Target, an immunoglobulin I-set domain protein from Metastrongylidae: MDLVVITSPSIQPEKLNITAELRKTVVLPCDAIGIPEPVISWVKAPSNRIEPNEKYQFIGTSLAVRNVLPTDTGFYHCIAKSEAGQAIGYRHLLVDSEFEDADPSYIYTTR

Starting minibinder, 65 residues: QNPSRPSGEFSEEELYEISAEMVREYAERRAAEAGLKSYSDELIAEIARETGVSPEMLRRILRSR

The two are predicted to dock like this:
Amino acid sequence: MDLVVITSPSIQPEKLNITAELRKTVVLPCDAIGIPEPVISWVKAPSNRIEPNEKYQFIGTSLAVRNVLPTDTGFYHCIAKSEAGQAIGYRHLLVDSEFEDADPSYIYTTR
Amino acid sequence: QNPSRPSGEFSEEELYEISAEMVREYAERRAAEAGLKSYSDELIAEIARETGVSPEMLRRILRSR
């Protein structure tokens, strides 16, 4: 007899703000945990499902947004799904249309 | 007519409502931080830019509370 443990997916952090510099690639992380291991998908708000192409690349569970433009600003949803359920993570990508005395290490270095 | 959706998958409508709630919450915080009680055209344009939705969509979202 097999003891089966399943746990609903969980995404951490649930919400994350990410600032990106124009024309660079930014990575939106999605760390999902769960048993069995969840499958990740991405949506650009409001409901545009993301598929890999020249603009978007999946790196593991993360989404890379290439050649960032102001029109890439917005909310992105990370959806983790398994037989145990599903969870949604929220990523807010803000594209800086110009540097204003900015250190390139803006968000990720301000603990 | 639409077929039934797989269990546990978000529909297009559900994704839209999730997105609308996120945008609405953002807009309300922006207005509160500025001490404003209404949305000027300029504020609408700013919030739309920051959330990645059109101004028309933002107005619809804010009106549908």

The site combines target strands, including R49, F75, H77, I79, I88, Y90 and H92, with loop residues A45, P46, S47 and T73. The binder covers it mainly with its N-terminal loop, helix 1 and the end of helix 2. All structures and binding effects described here are computed, and none has been tested by experiment. Each mutant is compared with the parent, the best design so far, and substitutions always refer to the binder.

## Mutant 1: G8A+F10V

In the binder's N-terminal loop, G8 grazes target K81 and Q86, while F10 lies against target I79 and Q86 and hydrogen-bonds through its backbone to target R49. Predicted affinity falls. V10 keeps the hydrogen bond and I79 but no longer reaches Q86, A8 only brushes K81, and binder L15 now meets target R49. Valine probably covers too little surface, although A8 may contribute.

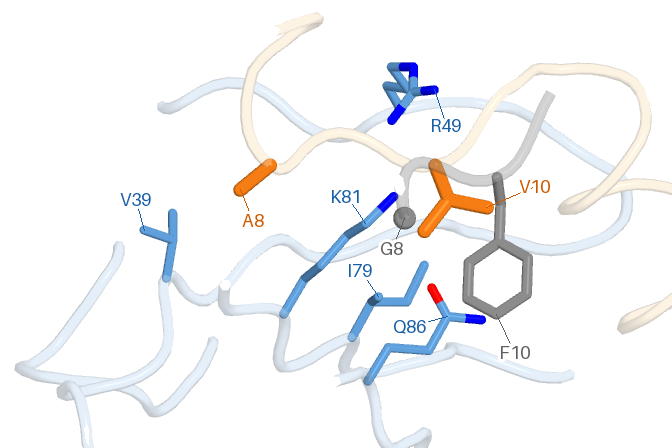
G8A+F10V near target R49, I79, K81 and Q86, with old side chains gray, new ones orange and target residues blue. These views use one predicted model apiece and draw its polar contacts as dashes; the text counts only contacts that most of the models share.

## Mutant 2: G8T+L15Q+E25D

Alongside loop residue G8, two helix 1 residues change: L15, which rests on target V43 and S47, and E25, which skims target K15. The mutant is predicted to bind far more weakly, and its position on the target is uncertain. A polar amide may be a poor replacement for leucine against V43.

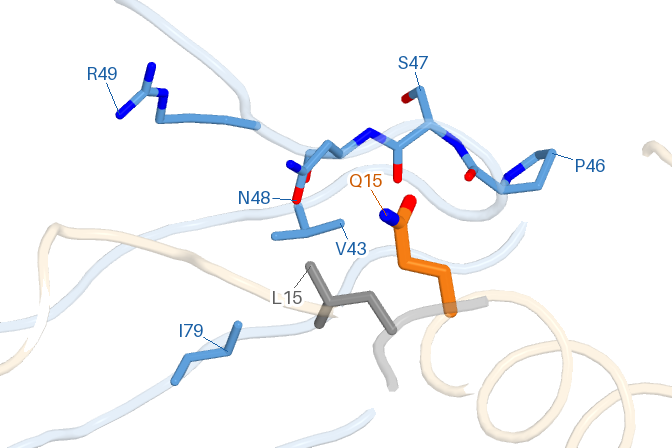
L15Q beside target V43, S47 and R49.

## Mutant 3: F10T+Y16T

Threonine replaces F10, over target I79 and Q86, and Y16, which leans on target P46 from helix 1. The calculation disfavors the pair and yields no reliable placement. A small polar side chain presumably cannot cover these surfaces as the rings do.

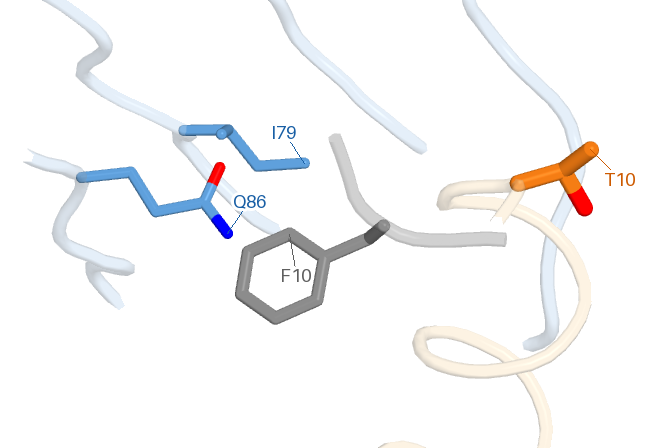
F10T overlaid on the parent's pose, with target I79 and Q86.

## Mutant 4: Y16P+I18V+M22N

Along helix 1, Y16 contacts target P46, I18 contacts target I88, and M22 lies across target F75 and Y90. Predicted affinity drops sharply, with no dependable binding geometry. Proline may distort the helix, and the shorter V18 and N22 may fall short of their partners.

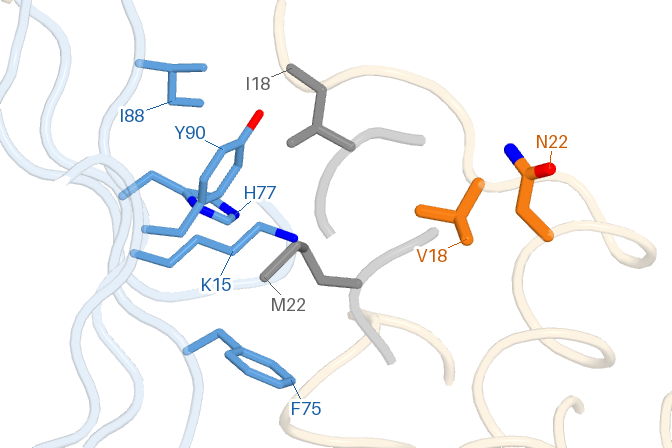
I18V and M22N overlaid on the parent's pose, near target F75, I88 and Y90.

## Mutant 5: E12Q+R49E+E50R

E12 in helix 1 hydrogen-bonds to target S47. In helix 2, binder R49 grazes target T73, and the E50 backbone hydrogen-bonds to target H92. The combination is predicted to be harmful. The complex is poorly defined, so the effects of removing one charge and reversing two cannot be separated.

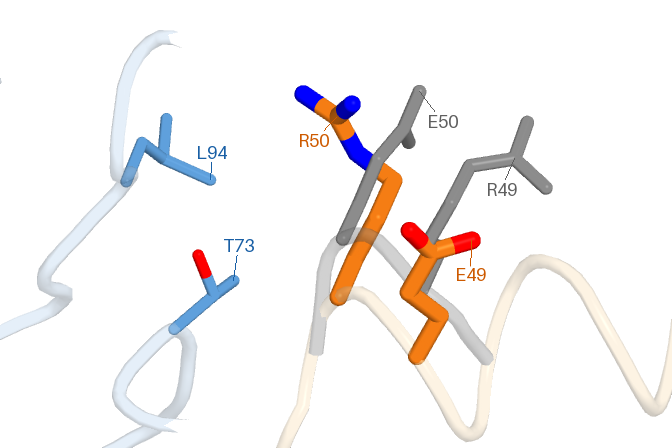
R49E+E50R beside target T73 and L94.

## Mutant 6: E9K+R49V

Loop residue E9 forms a salt bridge with target R49, whereas the binder's own R49 has only marginal contact with target T73. The calculation strongly disfavors this mutant and cannot place it securely. Lysine plausibly turns attraction to the target arginine into repulsion.

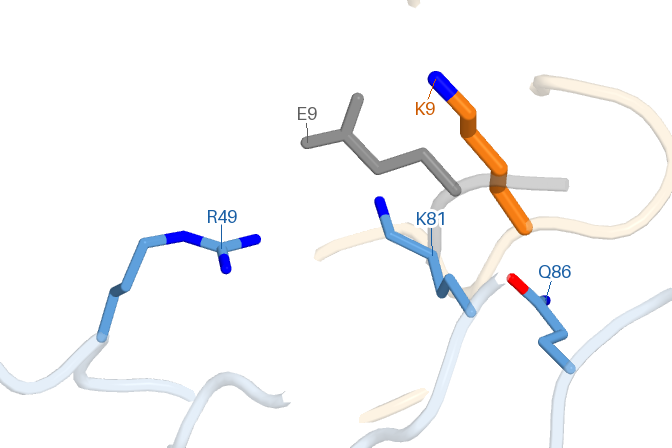
E9K with target R49, K81 and Q86.

## Mutant 7: E9L+E50I

Hydrophobic residues replace E9, the partner of target R49, and E50, whose backbone bonds to target H92. Much weaker binding is predicted, in an uncertain orientation. Leucine cannot form the salt bridge, and β-branched isoleucine may unsettle the end of helix 2.

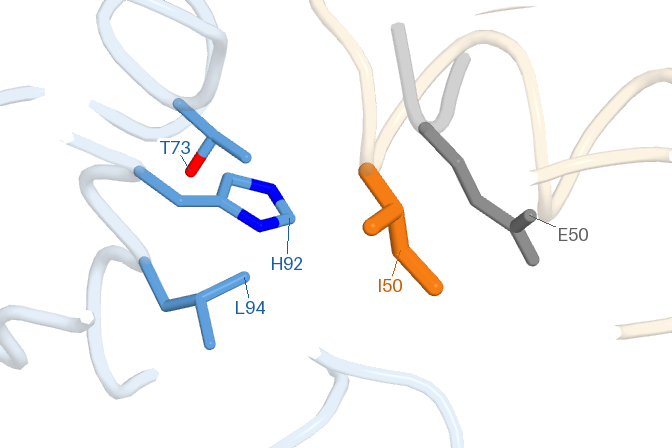
E50I near target T73, H92 and L94.

## Mutant 8: M22F+E50N+G52S

M22 covers target F75 and Y90, E50 bonds to target H92, and G52, in the loop after helix 2, brushes target T73 and G74. Predicted affinity decreases greatly, and no clear arrangement emerges. Position 22 may need a long, flexible chain, which neither phenylalanine nor asparagine offers, though neither is tested alone.

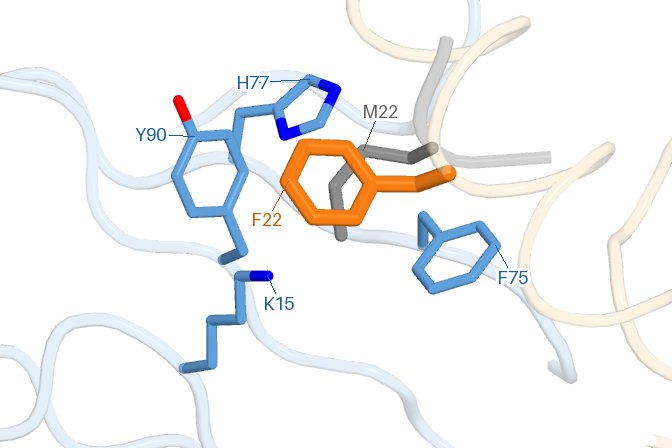
M22F among target F75, H77 and Y90.

## Mutant 9: G8T+E50Y

Larger side chains replace G8, at the fringe of target K81 and Q86, and E50, next to target H92. The mutant is predicted to bind more weakly. Its placement is unreliable, leaving open whether the cost lies in a stiffer loop or in the bulky ring.

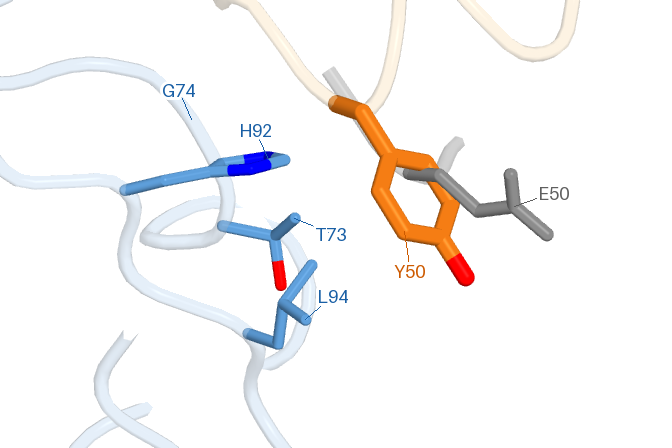
E50Y beside target T73, H92 and L94.

## Mutant 10: G8Q+R49Y+E50I

Binder G8 and R49 make only glancing contacts, with target K81 and Q86 and with target T73 respectively, while E50 supplies the backbone bond to target H92. The set is predicted to be very harmful, and the interface is unresolved. E50I is shared with mutant 7, which makes it suspect without isolating it.

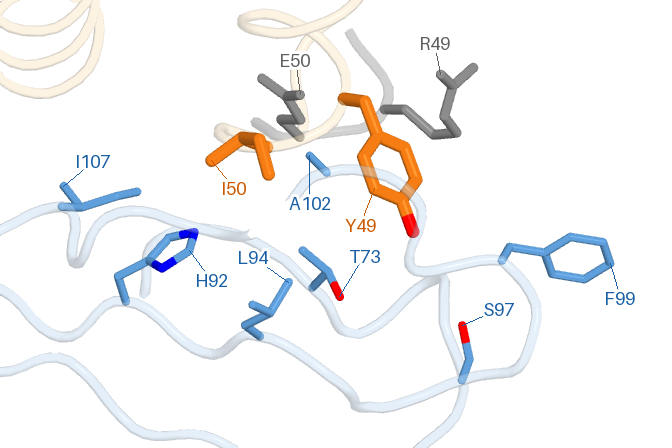
R49Y+E50I near target T73, H92 and L94.

## Mutant 11: L15Q+E50S+T51M

L15 sits on target V43 and S47, E50 bonds to target H92, and T51, at the end of helix 2, abuts target F75. Predicted affinity falls steeply, without a trustworthy model of the complex. Glutamine may again suit V43 poorly, and methionine may be too long for the space beside F75.

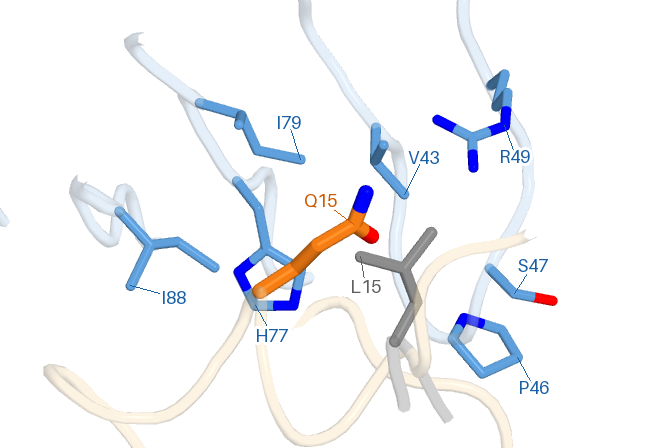
L15Q overlaid on the parent's pose, with target V43, S47 and I79.

## Mutant 12: E12D+T51M

This pair shortens E12, which hydrogen-bonds to target S47, and lengthens T51, which touches target F75. It is heavily disfavored by the calculation, and its docking is uncertain. The recurrence of T51M is consistent with crowding at F75, but this mutant cannot exclude an effect of D12.

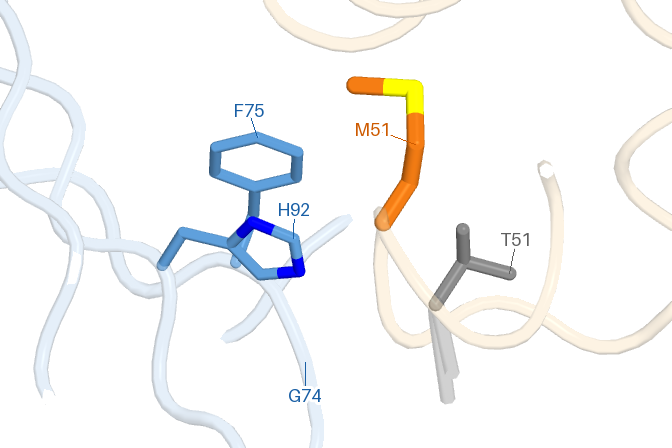
T51M with target G74, F75 and H92.

## Mutant 13: L15K+G52P

L15 contacts target V43 and S47, and G52 lies lightly against target T73 and G74. Predicted binding is far weaker, with no settled orientation. Lysine would bring charge to a partly hydrophobic patch, while proline would restrict the turn out of helix 2.

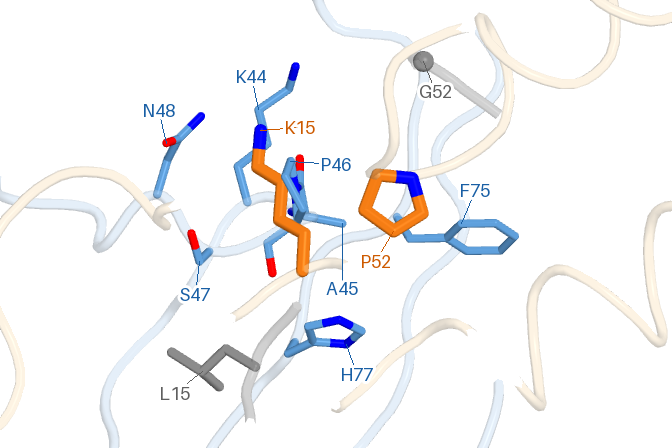
L15K+G52P overlaid on the parent's pose, near target P46, S47 and F75.

## Mutant 14: S7N+S19T+E50Q

The backbones of S7 and E50 hydrogen-bond to target K81 and H92, respectively. S19, in helix 1, nestles against target A45 and P46 and hydrogen-bonds to the P46 backbone and to H77. The substitutions are predicted to be harmless but bring no clear gain, so the parent stays. T19 and Q50 preserve their predecessors' contacts, probably because one retains the hydroxyl and the other the shape. N7 merely grazes K81, suggesting that this hydrogen bond is dispensable.

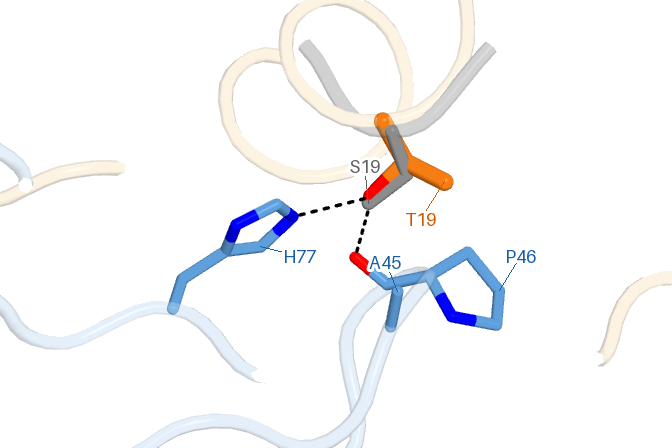
S19T with target A45, P46 and H77.

## Mutant 15: E12D+S19W

E12 hydrogen-bonds to target S47, and the small S19 contacts target A45, P46 and H77. Predicted affinity rises, and this mutant becomes the parent. W19 gives up the serine's hydrogen bonds but spans A45, P46 and target F75. D12 rests on S47 and forms a salt bridge with target R49, while binder E9 loses its own. Binder I18 and Y26 also lose their packing against target I88 and F75, respectively.

Broader nonpolar coverage and the new ion pair probably outweigh these losses, though neither substitution is isolated. That D12 is accommodated here points toward T51M as the problem in mutant 12.

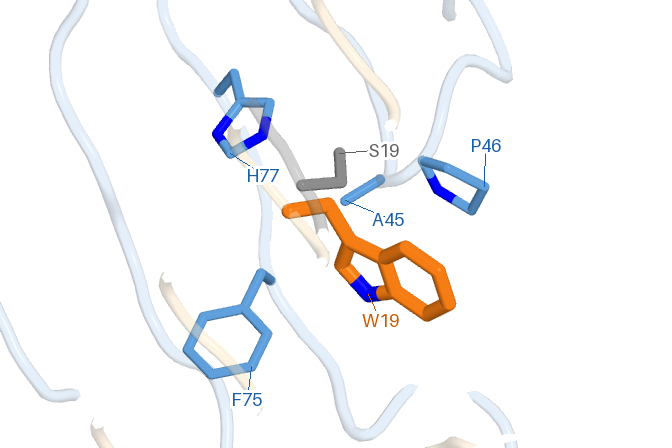
S19W with target A45, P46, F75 and H77.

## Mutant 16: W19H+M22E

In the new parent, W19 spans target A45, P46 and F75, and M22 lies on target F75 and Y90. The mutant is predicted to bind more tightly, and both substitutions carry forward. H19 keeps A45 and P46 but releases F75. E22 retains the methionine's contacts and adds packing and a hydrogen bond with target H77. Binder Y26 regains F75, and E50 now meets target L94. Glutamate seems to offer both a chain long enough for the aromatic rings and a polar tip for the histidine, although H19 may share the credit.

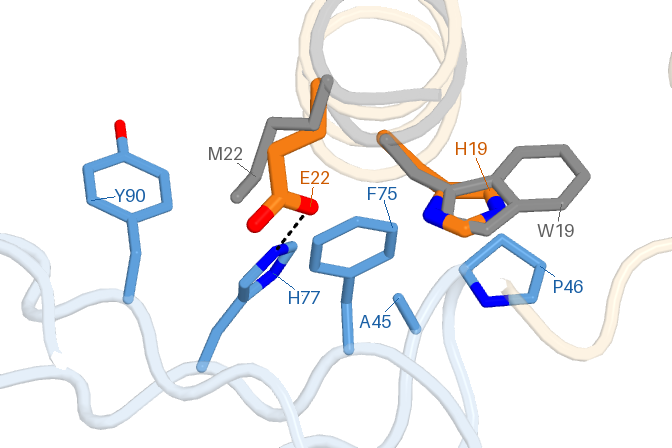
W19H+M22E with target A45, P46, F75, H77 and Y90.

## Mutant 17: Y16F+I18L+R49E

In this parent, I18 sits against target I88, while Y16 and binder R49 only skim target P46 and T73, respectively. Predicted affinity decreases sharply. F16 settles onto P46 and E49 stays peripheral, but L18 only brushes target H77, I88 and Y90, and binder G8 loses a backbone hydrogen bond to target Q86. Isoleucine's shape may fit I88 better, though these modest shifts do not fully explain so large an effect.

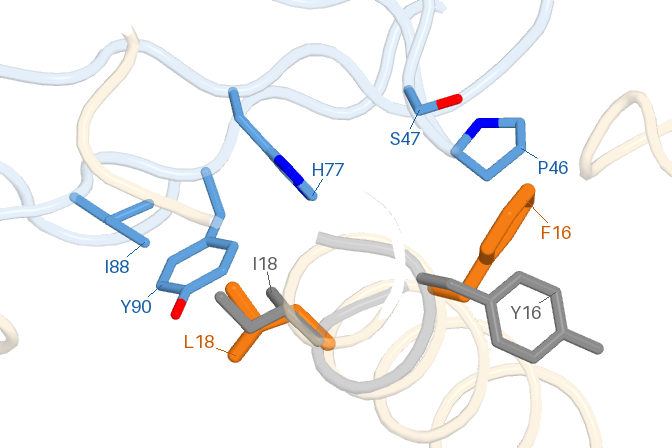
Y16F+I18L near target P46, H77, I88 and Y90.

## Mutant 18: P6S+T51M

P6, in the N-terminal loop, grazes target G85, and T51 abuts target F75. The pair is predicted to be highly harmful, leaving the binding mode undetermined. Every mutant containing M51 fares badly, again suggesting limited room, although serine may also loosen the loop.

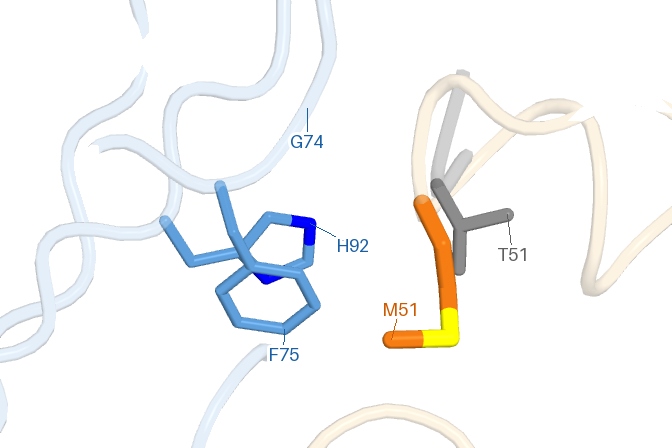
T51M beside target G74, F75 and H92.

## Mutant 19: H19W+A31K+T51S

H19 contacts target A45 and P46, A31 in helix 1 has no persistent partner on the target, and T51 touches target F75. The calculation favors this mutant, and all three substitutions are kept. W19 again reaches F75, S51 only brushes target T73, G74, F75 and H92, and K31 remains outside the interface. The smaller serine may ease the fit of tryptophan at F75, but the individual contributions are unknown.

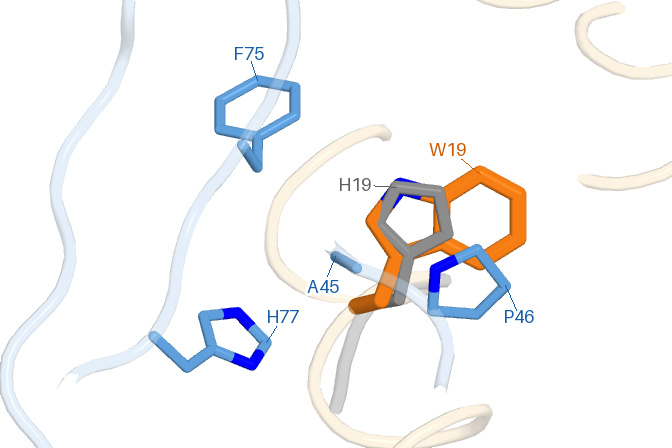
H19W with target A45, P46, F75 and H77.

## The resulting design and the target's preferences

Mutant 19 is the best design overall, carrying E12D+S19W+M22E+A31K+T51S relative to the start: QNPSRPSGEFSDEELYEIWAEEVREYAERRKAEAGLKSYSDELIAEIARESGVSPEMLRRILRSR

Its interface is modeled with confidence, and it is predicted to bind far more tightly than the starting design.

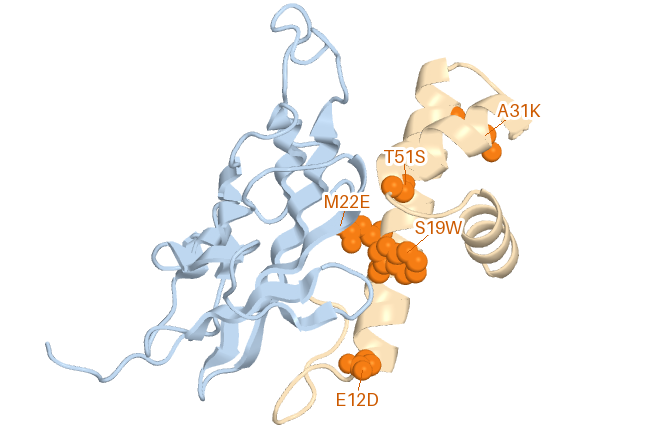
The final complex, with the target pale blue, the binder pale orange and side chains that differ from the start as orange spheres.

The predictions favor a largely nonpolar helix 1 face centered on target F75, which binder W19, E22, V23 and Y26 surround. Position 19 suits a ring that also covers target A45 and P46, and position 22 a long, flexible chain whose polar tip reaches target H77. Binder F10 provides an aromatic cover for target I79, Q86 and I88. Binder L15, Y16 and I18 supply hydrophobic surface for target V43, P46 and I88, respectively.

At the edges, the models favor acids facing the target's bases, with binder D12 at target R49 and binder E25 at target K15. Backbone hydrogen bonds join binder P6, F10 and E50 to target Q86, R49 and H92, respectively. Position 50 accepts glutamate or glutamine, and position 51 a small serine or threonine.

The calculations disfavor mutants with a smaller residue at 10, a polar one at 15, methionine at 51, proline at 16 or 52, or no acid facing target R49. Because every mutant combines substitutions, these remain inferences about individual positions.